Design review of a minibinder against holo-[acyl-carrier-protein] synthase

The binder covers a surface of beta strands and adjoining loops on holo-[acyl-carrier-protein] synthase from Levilactobacillus brevis, where nonpolar side chains lie among polar and charged ones. All structures and binding effects described here are computed, not measured.

The target sequence is: MIYGTGIDITDLKRVQRVVERQPRFLTKVLTPNERVDYQKLSGQRALEFIAGRWSAKESYSKAMGTGIGATVTFQDIEIRDNDAGRPVVRRQPFGGIAHVSISHTETVVMTQVILERGNESW

The starting design, an 85-residue minibinder, is: GKDKAEMLRIRGEVVAYYRENIKGANPEVRRDIEILFDANSELFSLLMPLHLATDSPEDARRIAAFFRDASATRLALMKKAVARN

This is the structural model for those sequences.
Amino acid sequence: MIYGTGIDITDLKRVQRVVERQPRFLTKVLTPNERVDYQKLSGQRALEFIAGRWSAKESYSKAMGTGIGATVTFQDIEIRDNDAGRPVVRRQPFGGIAHVSISHTETVVMTQVILERGNESW
Amino acid sequence: GKDKAEMLRIRGEVVAYYRENIKGANPEVRRDIEILFDANSELFSLLMPLHLATDSPEDARRIAAFFRDASATRLALMKKAVARN
């Protein structure tokens, strides 16, 4: 059963400006484990990483129907790469399956989240 | 180009699957198919203009690849929903 979907396209220059102007932006958006992943990166790859996670968490909150706020925060969602290098949701407030896609061009990041409810009857 | 044609082909696959399966779907399965189809339509409507606006062949390929991956996930979930019918 599909609970919801979300899509986000975010300008990389906009993310760069936010990161530069807001020193706490990274710790606000990224979980401790995601910050470990971020710290291994530099330059453009680091920008693409934070933009991807920010955008994917926006897509997630759209799929939940809540937006980011009191009900679902950035710290409630953890997205890390698996061994194949694909992003997967490792921790989330949703009790089912989250499907995430993240990619970028030179100018934007593109993300999608689909929330699939597993077994409702337990 | 080749990337535009791929996006159109993939969109056509999703549309065809939707059309084949929506009439026979019970209410729960229909709801899932409609959500997934509408989401694919929204994604296509956002990505096709982005694809057409870029002068970068690499960016065109990345946009098409993202559409393909996202659509494959949605099509797989539509098929999973139909299997519950």
């Amino acid at each position: 059963m599909i609970y919801g979907t979300g899509i986000d396209i975010t300008d990389l220059k906009r993310v760069q400006r936010v990161v530069e102007r807001q020193p706490r932006f990274l710790t606000k958006v990224l979980t401790p484990n995601e910050r470990v992943d971020y710290q291994k990166l530099s330059g453009q790859r680091a920008l693409e990483f934070i933009a991807g996670r920010w955008s994917a968490k926006e897509s997630y909150s759209k799929a939940m129907g809540t937006g980011i706020g009191a009900t679902v925060t950035f710290q409630d969602i953890e997205i890390r790469d698996n061994d194949a290098g694909r992003p997967v949701v490792r921790r989330q407030p949703f009790g089912g399956i989250a499907h995430v896609s993240i990619s970028h061009t030179e100018t934007v990041v593109m993300t999608q989240v689909i929330l699939e409810r597993g077994n409702e009857s337990w | 180009g080749k990337d535009k044609a791929e996006m159109l082909r993939i969109r056509g696959e999703v549309v065809a699957y939707y059309r084949e399966n929506i009439k026979g779907a019970n209410p729960e399965v229909r709801r899932d198919i409609e959500i997934l189809f509408d989401a694919n339509s929204e994604l296509f409507s956002l990505l096709m203009p982005l694809h057409l606006a870029t002068d970068s062949p690499e960016d065109a390929r990345r946009i098409a690849a993202f559409f393909r991956d996202a659509s494959a996930t949605r099509l797989a979930l539509m098929k999973k929903a139909v299997a519950r019918n």

On binder helix 2, D32 and L36 meet target I2, E42 and L43 rest on target I7, and L47 covers target M110. Helix 3 runs back across the surface, from D59 at target T105 and E106, through F66 on the strands, to K80 at target E116. Each trial edits the working design, meaning the best binder so far.

In trial 1, the E28K+L36I+L43V variant probably binds much less strongly than the starting design. Binder L36 spans target I2 and I114, whereas isoleucine, which branches closer to the backbone, reaches only I2. Binder V43 still meets target I7, and K28 gives up only a glancing touch on target M1. The shortened reach at position 36 is a plausible cause, though it is not tested alone.

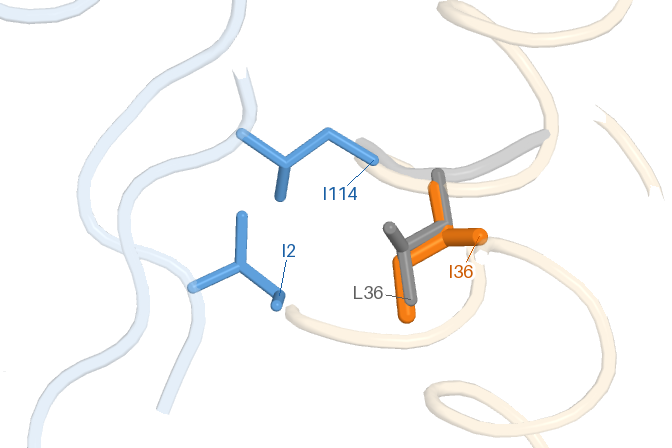
L36I beside target I2 and I114, with the old side chain in gray, the new one in orange and target residues in blue. In every panel, a dashed line is a polar contact in that particular model; the description keeps to bonds found in a majority of the models.

In trial 2, E42R+L46F+L77I is predicted to be very harmful to binding. Binder F46 settles against target I7, which leucine only brushed, but R42 loosens the contact that glutamate made there. Binder I77 keeps target H99 and I114 while losing I2. The added aromatic contact apparently cannot offset the rest.

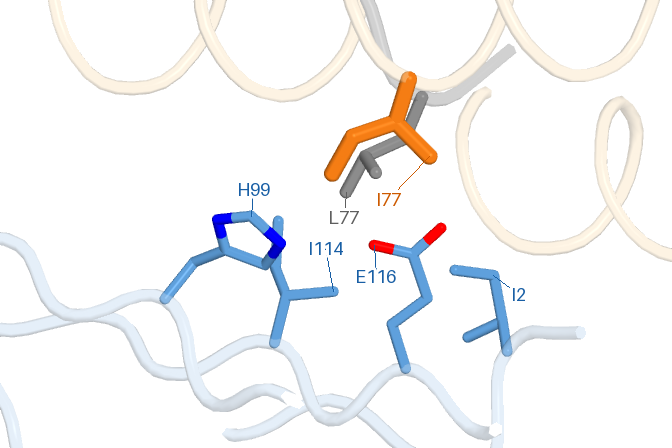
L77I with target I2, H99, I114 and E116.

In trial 3, D32K+E42P+L50A seems to strongly disfavor complex formation relative to the working design. The variant cannot be placed reliably, so its contacts are unknown. Binder D32 had hydrogen bonded to the backbone of target I2, and binder L50 had covered target V108. Reversing one charge and trimming the leucine could both matter, as could a proline that disrupts helix 2.

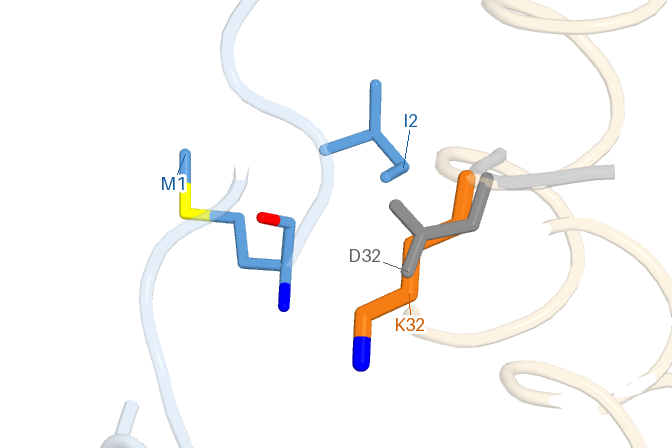
D32K with target M1 and I2.

In trial 4, the binder with L36K+L47I+F66H is expected to fall far short of the working design. Again no dependable binding arrangement emerges. Binder F66 had spread across target S101, I102, S103, M110 and T111, a patch that the smaller, more polar histidine may cover poorly. Lysine also puts a charge where leucine lay against target I2 and I114.

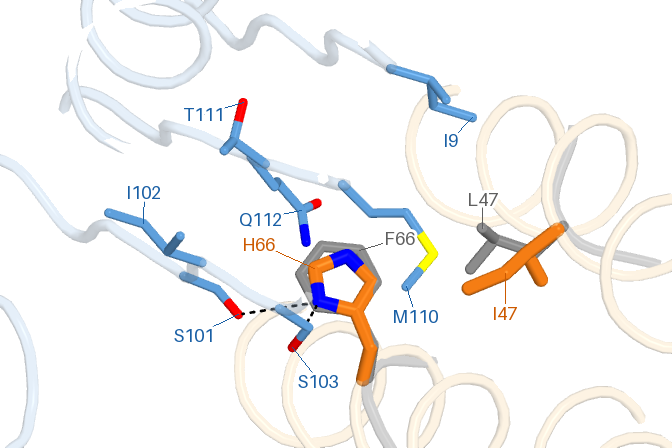
F66H and L47I with target I9, S101, I102, S103, M110, T111 and Q112.

In trial 5, the D32L+F66Y+R84N variant has a much weaker predicted hold on the target. Its position on the surface is uncertain. Tyrosine adds a hydroxyl that may be hard to accommodate against the strands, and leucine removes the aspartate beside target M1 and I2. Binder R84 only grazed target M1, making it a less likely cause.

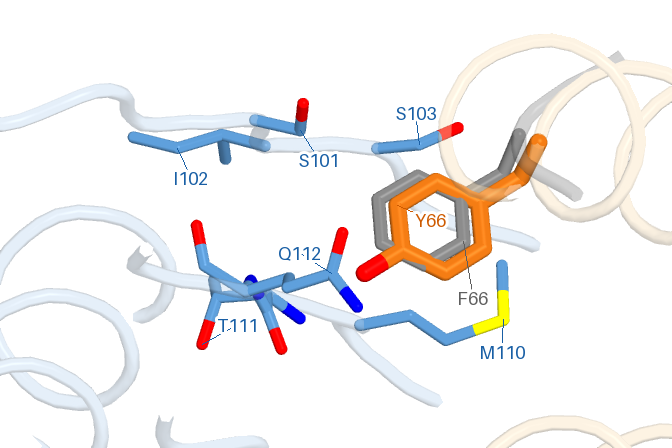
F66Y with target S101, I102, S103, M110, T111 and Q112.

In trial 6, when you put R11H+L52N+T73I into the binder, predicted affinity rises. Binder positions 11 and 52 make no lasting contact before or after, and position 73 lies against target H99 in both forms. Isoleucine may offer that ring a better nonpolar surface and suit the helix better than threonine, but the contacts do not establish which edit helps. All three enter the working design.

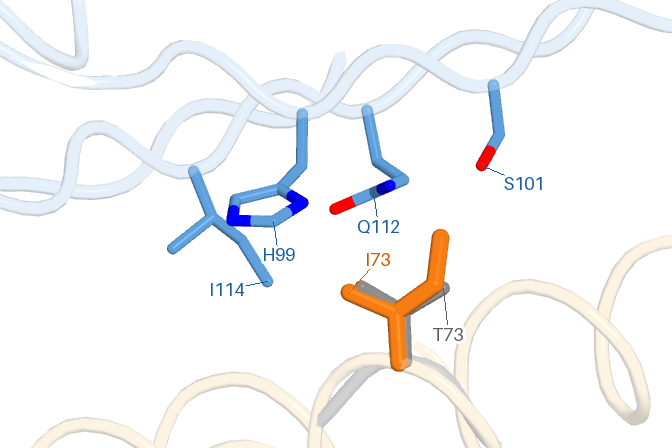
T73I with target H99, S101, Q112 and I114.

In trial 7, the L36R+S56T+R62V variant probably binds far less strongly. No trustworthy placement is found. In the working design, binder R62 lies along target H104 and hydrogen bonds to it, which a valine side chain cannot do. Arginine at position 36 brings charge to the nonpolar target pair I2 and I114, another possible cost.

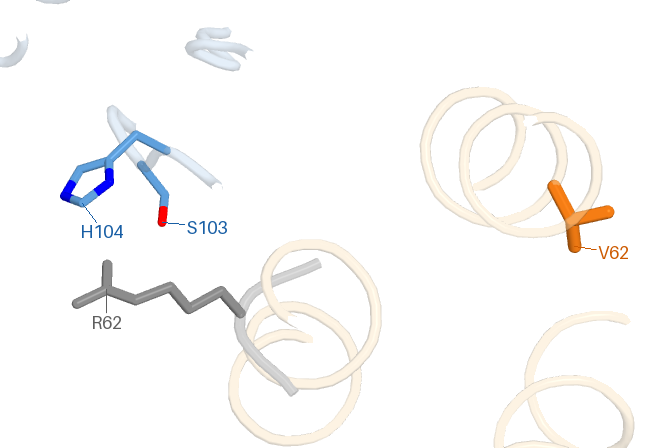
R62V with target S103 and H104, the variant overlaid on the earlier design's pose.

In trial 8, L36H+E42V+L43V is modelled as harmful to binding. Binder H36 keeps target I2 but loses I114, and V42 only skims target I7, although V43 stays against it. Elsewhere, binder R74 gains a hydrogen bond to target T5, while binder A39, L50 and F66 lose target T5, M110 and Q112, respectively. Thinner packing seems to outweigh the new bond.

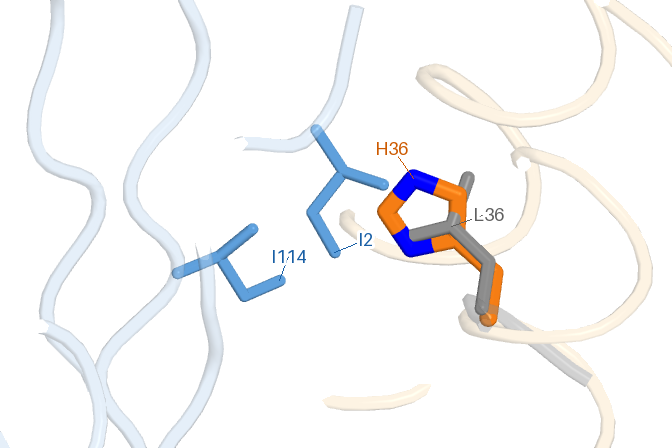
L36H with target I2 and I114.

In trial 9, E28S+A39S+D69E seems to favor complex formation relative to the working design. Binder S39 keeps alanine's contact with target T5 and adds a hydrogen bond, a natural pairing of small hydroxyl side chains. Binder D69 had no steady partner, but the longer glutamate forms a salt bridge with target R86 and a hydrogen bond with target S101. Position 28 has no stable contact in either form. Either S39 or E69, or both, could explain the gain, and all three edits are carried forward.

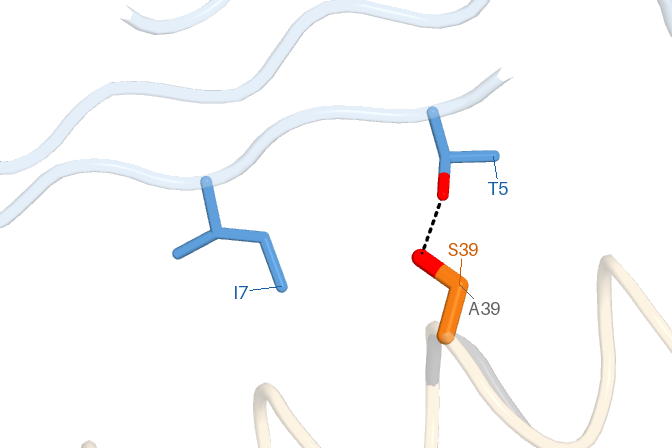
A39S with target T5 and I7.

In trial 10, the binder with V15A+I33M+A76R is predicted to roughly match the working design. Binder positions 15 and 33 do not engage the target in either form, and R76 only brushes target H99. This fits an interface that has hardly changed, and the edits are not kept.

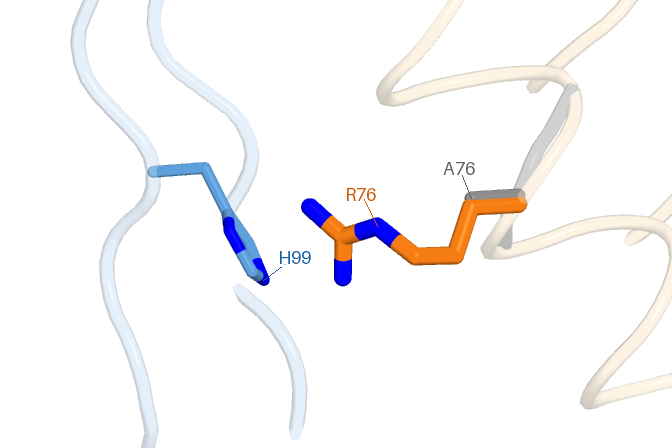
A76R with target H99.

In trial 11, the L47Y+D59H+E69D variant has a far weaker computed hold on the target. Shortening binder E69 removes its links to target R86 and S101. Binder H59 avoids having an acid next to target E106, but loses the hydrogen bond to that residue's backbone. The larger Y47 reaches target I9 as well as M110, while binder L50 comes off target V108 and M110, and binder F66 off target I102. Lost polar bonds and disturbed packing may both contribute.

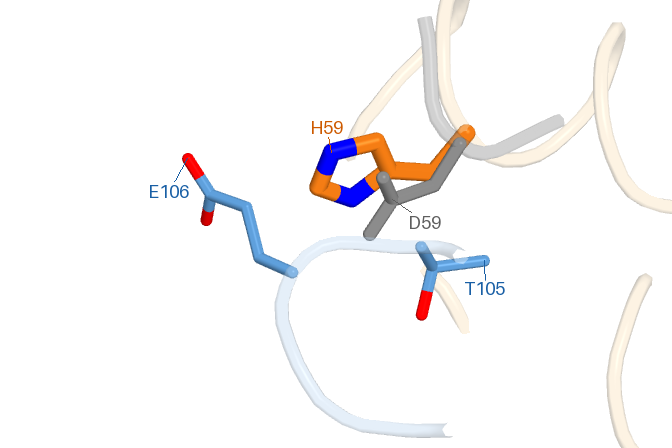
D59H with target T105 and E106.

In trial 12, putting E69M+A70P+I73W into the binder makes predicted affinity fall sharply. The binder shifts, and the edited positions let go of target R86, S101, Q112 and H99. Binder L36, L47 and F66 also lose contacts. Methionine cannot form a salt bridge, proline may distort helix 3, and tryptophan may be too bulky, but their effects cannot be separated.

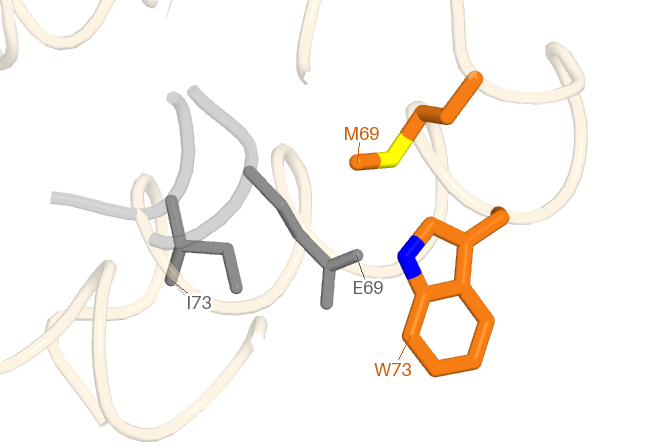
I73W and E69M, with the old binder overlaid on the new pose and no target residue near enough to draw.

In trial 13, the N40H+E58R+R62E variant probably binds about as strongly as the working design. Binder positions 40 and 58 remain without steady partners. Binder E62 loses arginine's hydrogen bond to target H104, and binder L36 and F66 lose target I114 and I102, respectively. The contacts do not explain why this costs so little, but they suggest that none of these interactions is indispensable. The working design stays as it is.

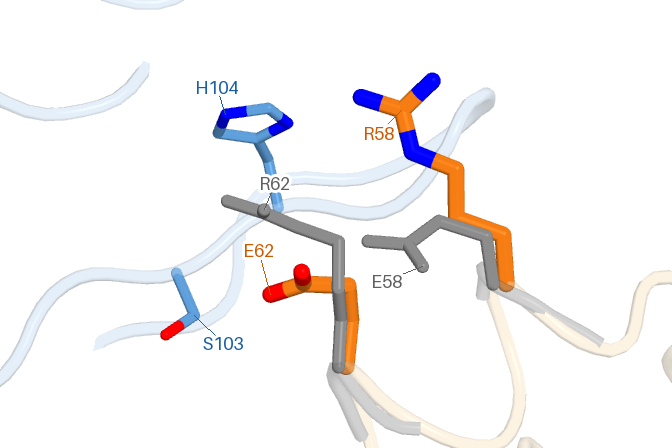
R62E and E58R with target S103 and H104.

In trial 14, S39T+D59Y+R84I is expected to harm binding. Binder T39 still touches target T5 but, despite retaining a hydroxyl, no longer hydrogen bonds to it. Binder Y59 likewise stays against target T105 and E106 without the backbone bond. Position 84 loses its faint touch on target M1, and binder L36 loses target I114. The missing hydrogen bonds are a reasonable explanation.

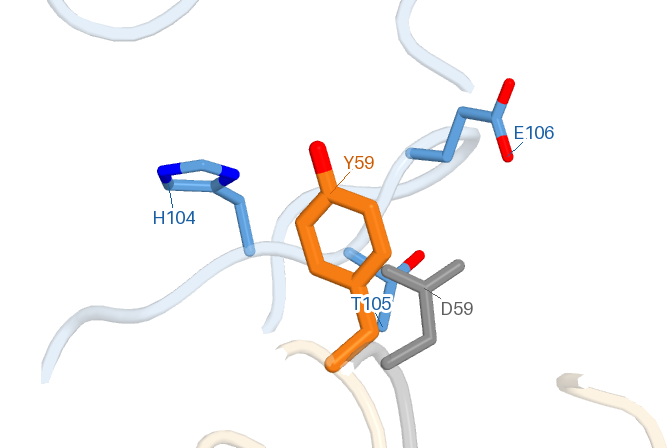
D59Y with target H104, T105 and E106.

In trial 15, L36F+R74A+R84K seems to weigh heavily against complex formation relative to the working design. Alanine removes the hydrogen bond from binder R74 to target Q112 and scarcely reaches target I114, which F36 also leaves. Binder F66 and A70 lose target Q112, and binder E69 its bond to target S101, while position 84 changes little. Uncovering target Q112 and I114 may account for much of the decline.

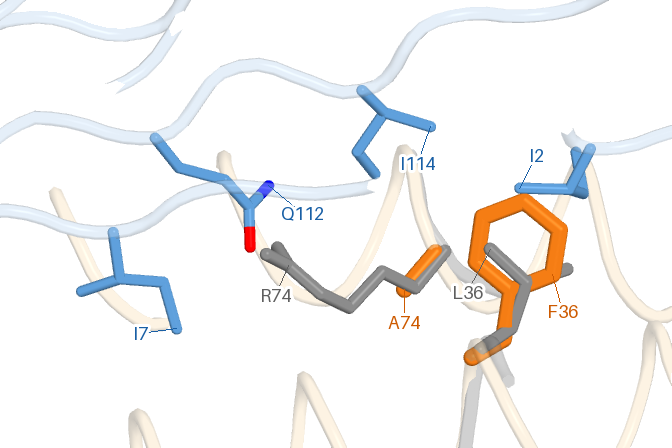
L36F and R74A with target I2, I7, Q112 and I114.

In trial 16, the binder with L36V+L43I+R74Y is predicted to underperform the working design by a wide margin. Binder Y74 keeps a hydrogen bond to target Q112 and contact with I114, and I43 adds target Q112 to its contact with I7. However, binder V36 no longer reaches target I114, and binder E69 loses its bond to target S101. These modest changes do not fully explain so large a drop.

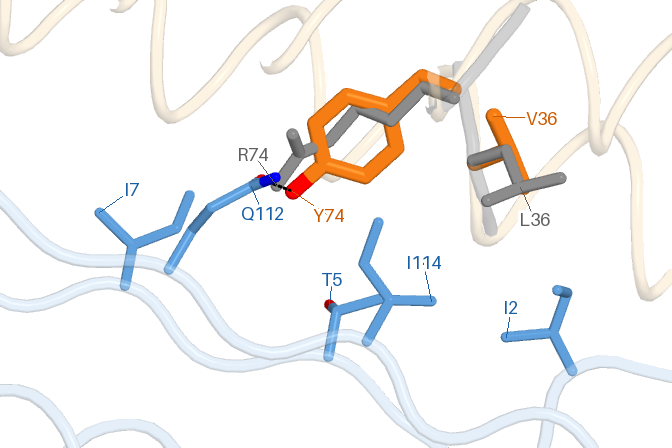
R74Y and L36V with target I2, T5, I7, Q112 and I114.

The best design overall comes from trial 9 and carries R11H+E28S+A39S+L52N+D69E+T73I. It is predicted to bind far better than the start, and its interface is modelled with confidence.

Its sequence is: GKDKAEMLRIHGEVVAYYRENIKGANPSVRRDIEILFDSNSELFSLLMPLHNATDSPEDARRIAAFFREASAIRLALMKKAVARN

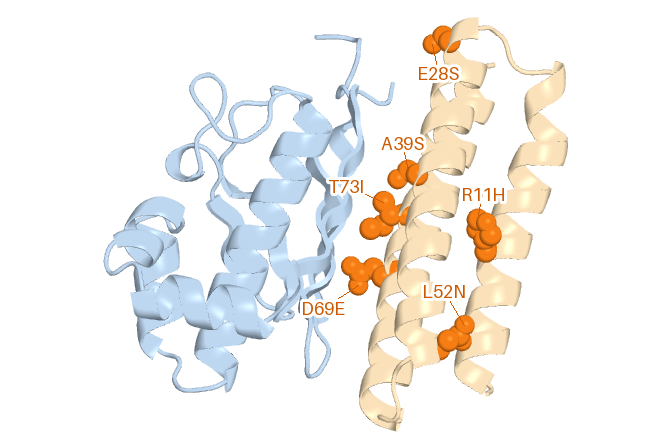
The whole final complex, with the target in pale blue, the binder in pale orange and side chains that differ from the start as orange spheres.

The predictions favor two helices that lay nonpolar side chains across the strands: binder L36 and L77 on target I2 and I114, L43 on target I7, L47 and L50 around target M110, F66 over target S101 to S103 and M110 to Q112, and I73 on target H99. Every variant replacing binder L36, L43, L47 or F66 fares worse, even with similar side chains, although each also carries other edits.

Around this core, the predictions favor polar side chains with suitable reach: a small serine at binder position 39 for target T5, glutamate at 69 for target R86 and S101, aspartates at 32 and 59 for the backbone of target I2 and E106, and arginine at 74 for target Q112. Binder K80 pairs with target E116 but is never varied, while position 62 and several positions off the interface appear tolerant. The computed outcomes argue against proline within the contacting helices, charge at position 36, a more polar ring at 66, and substitutions at 39 or 59 that keep the contact but sacrifice the hydrogen bond.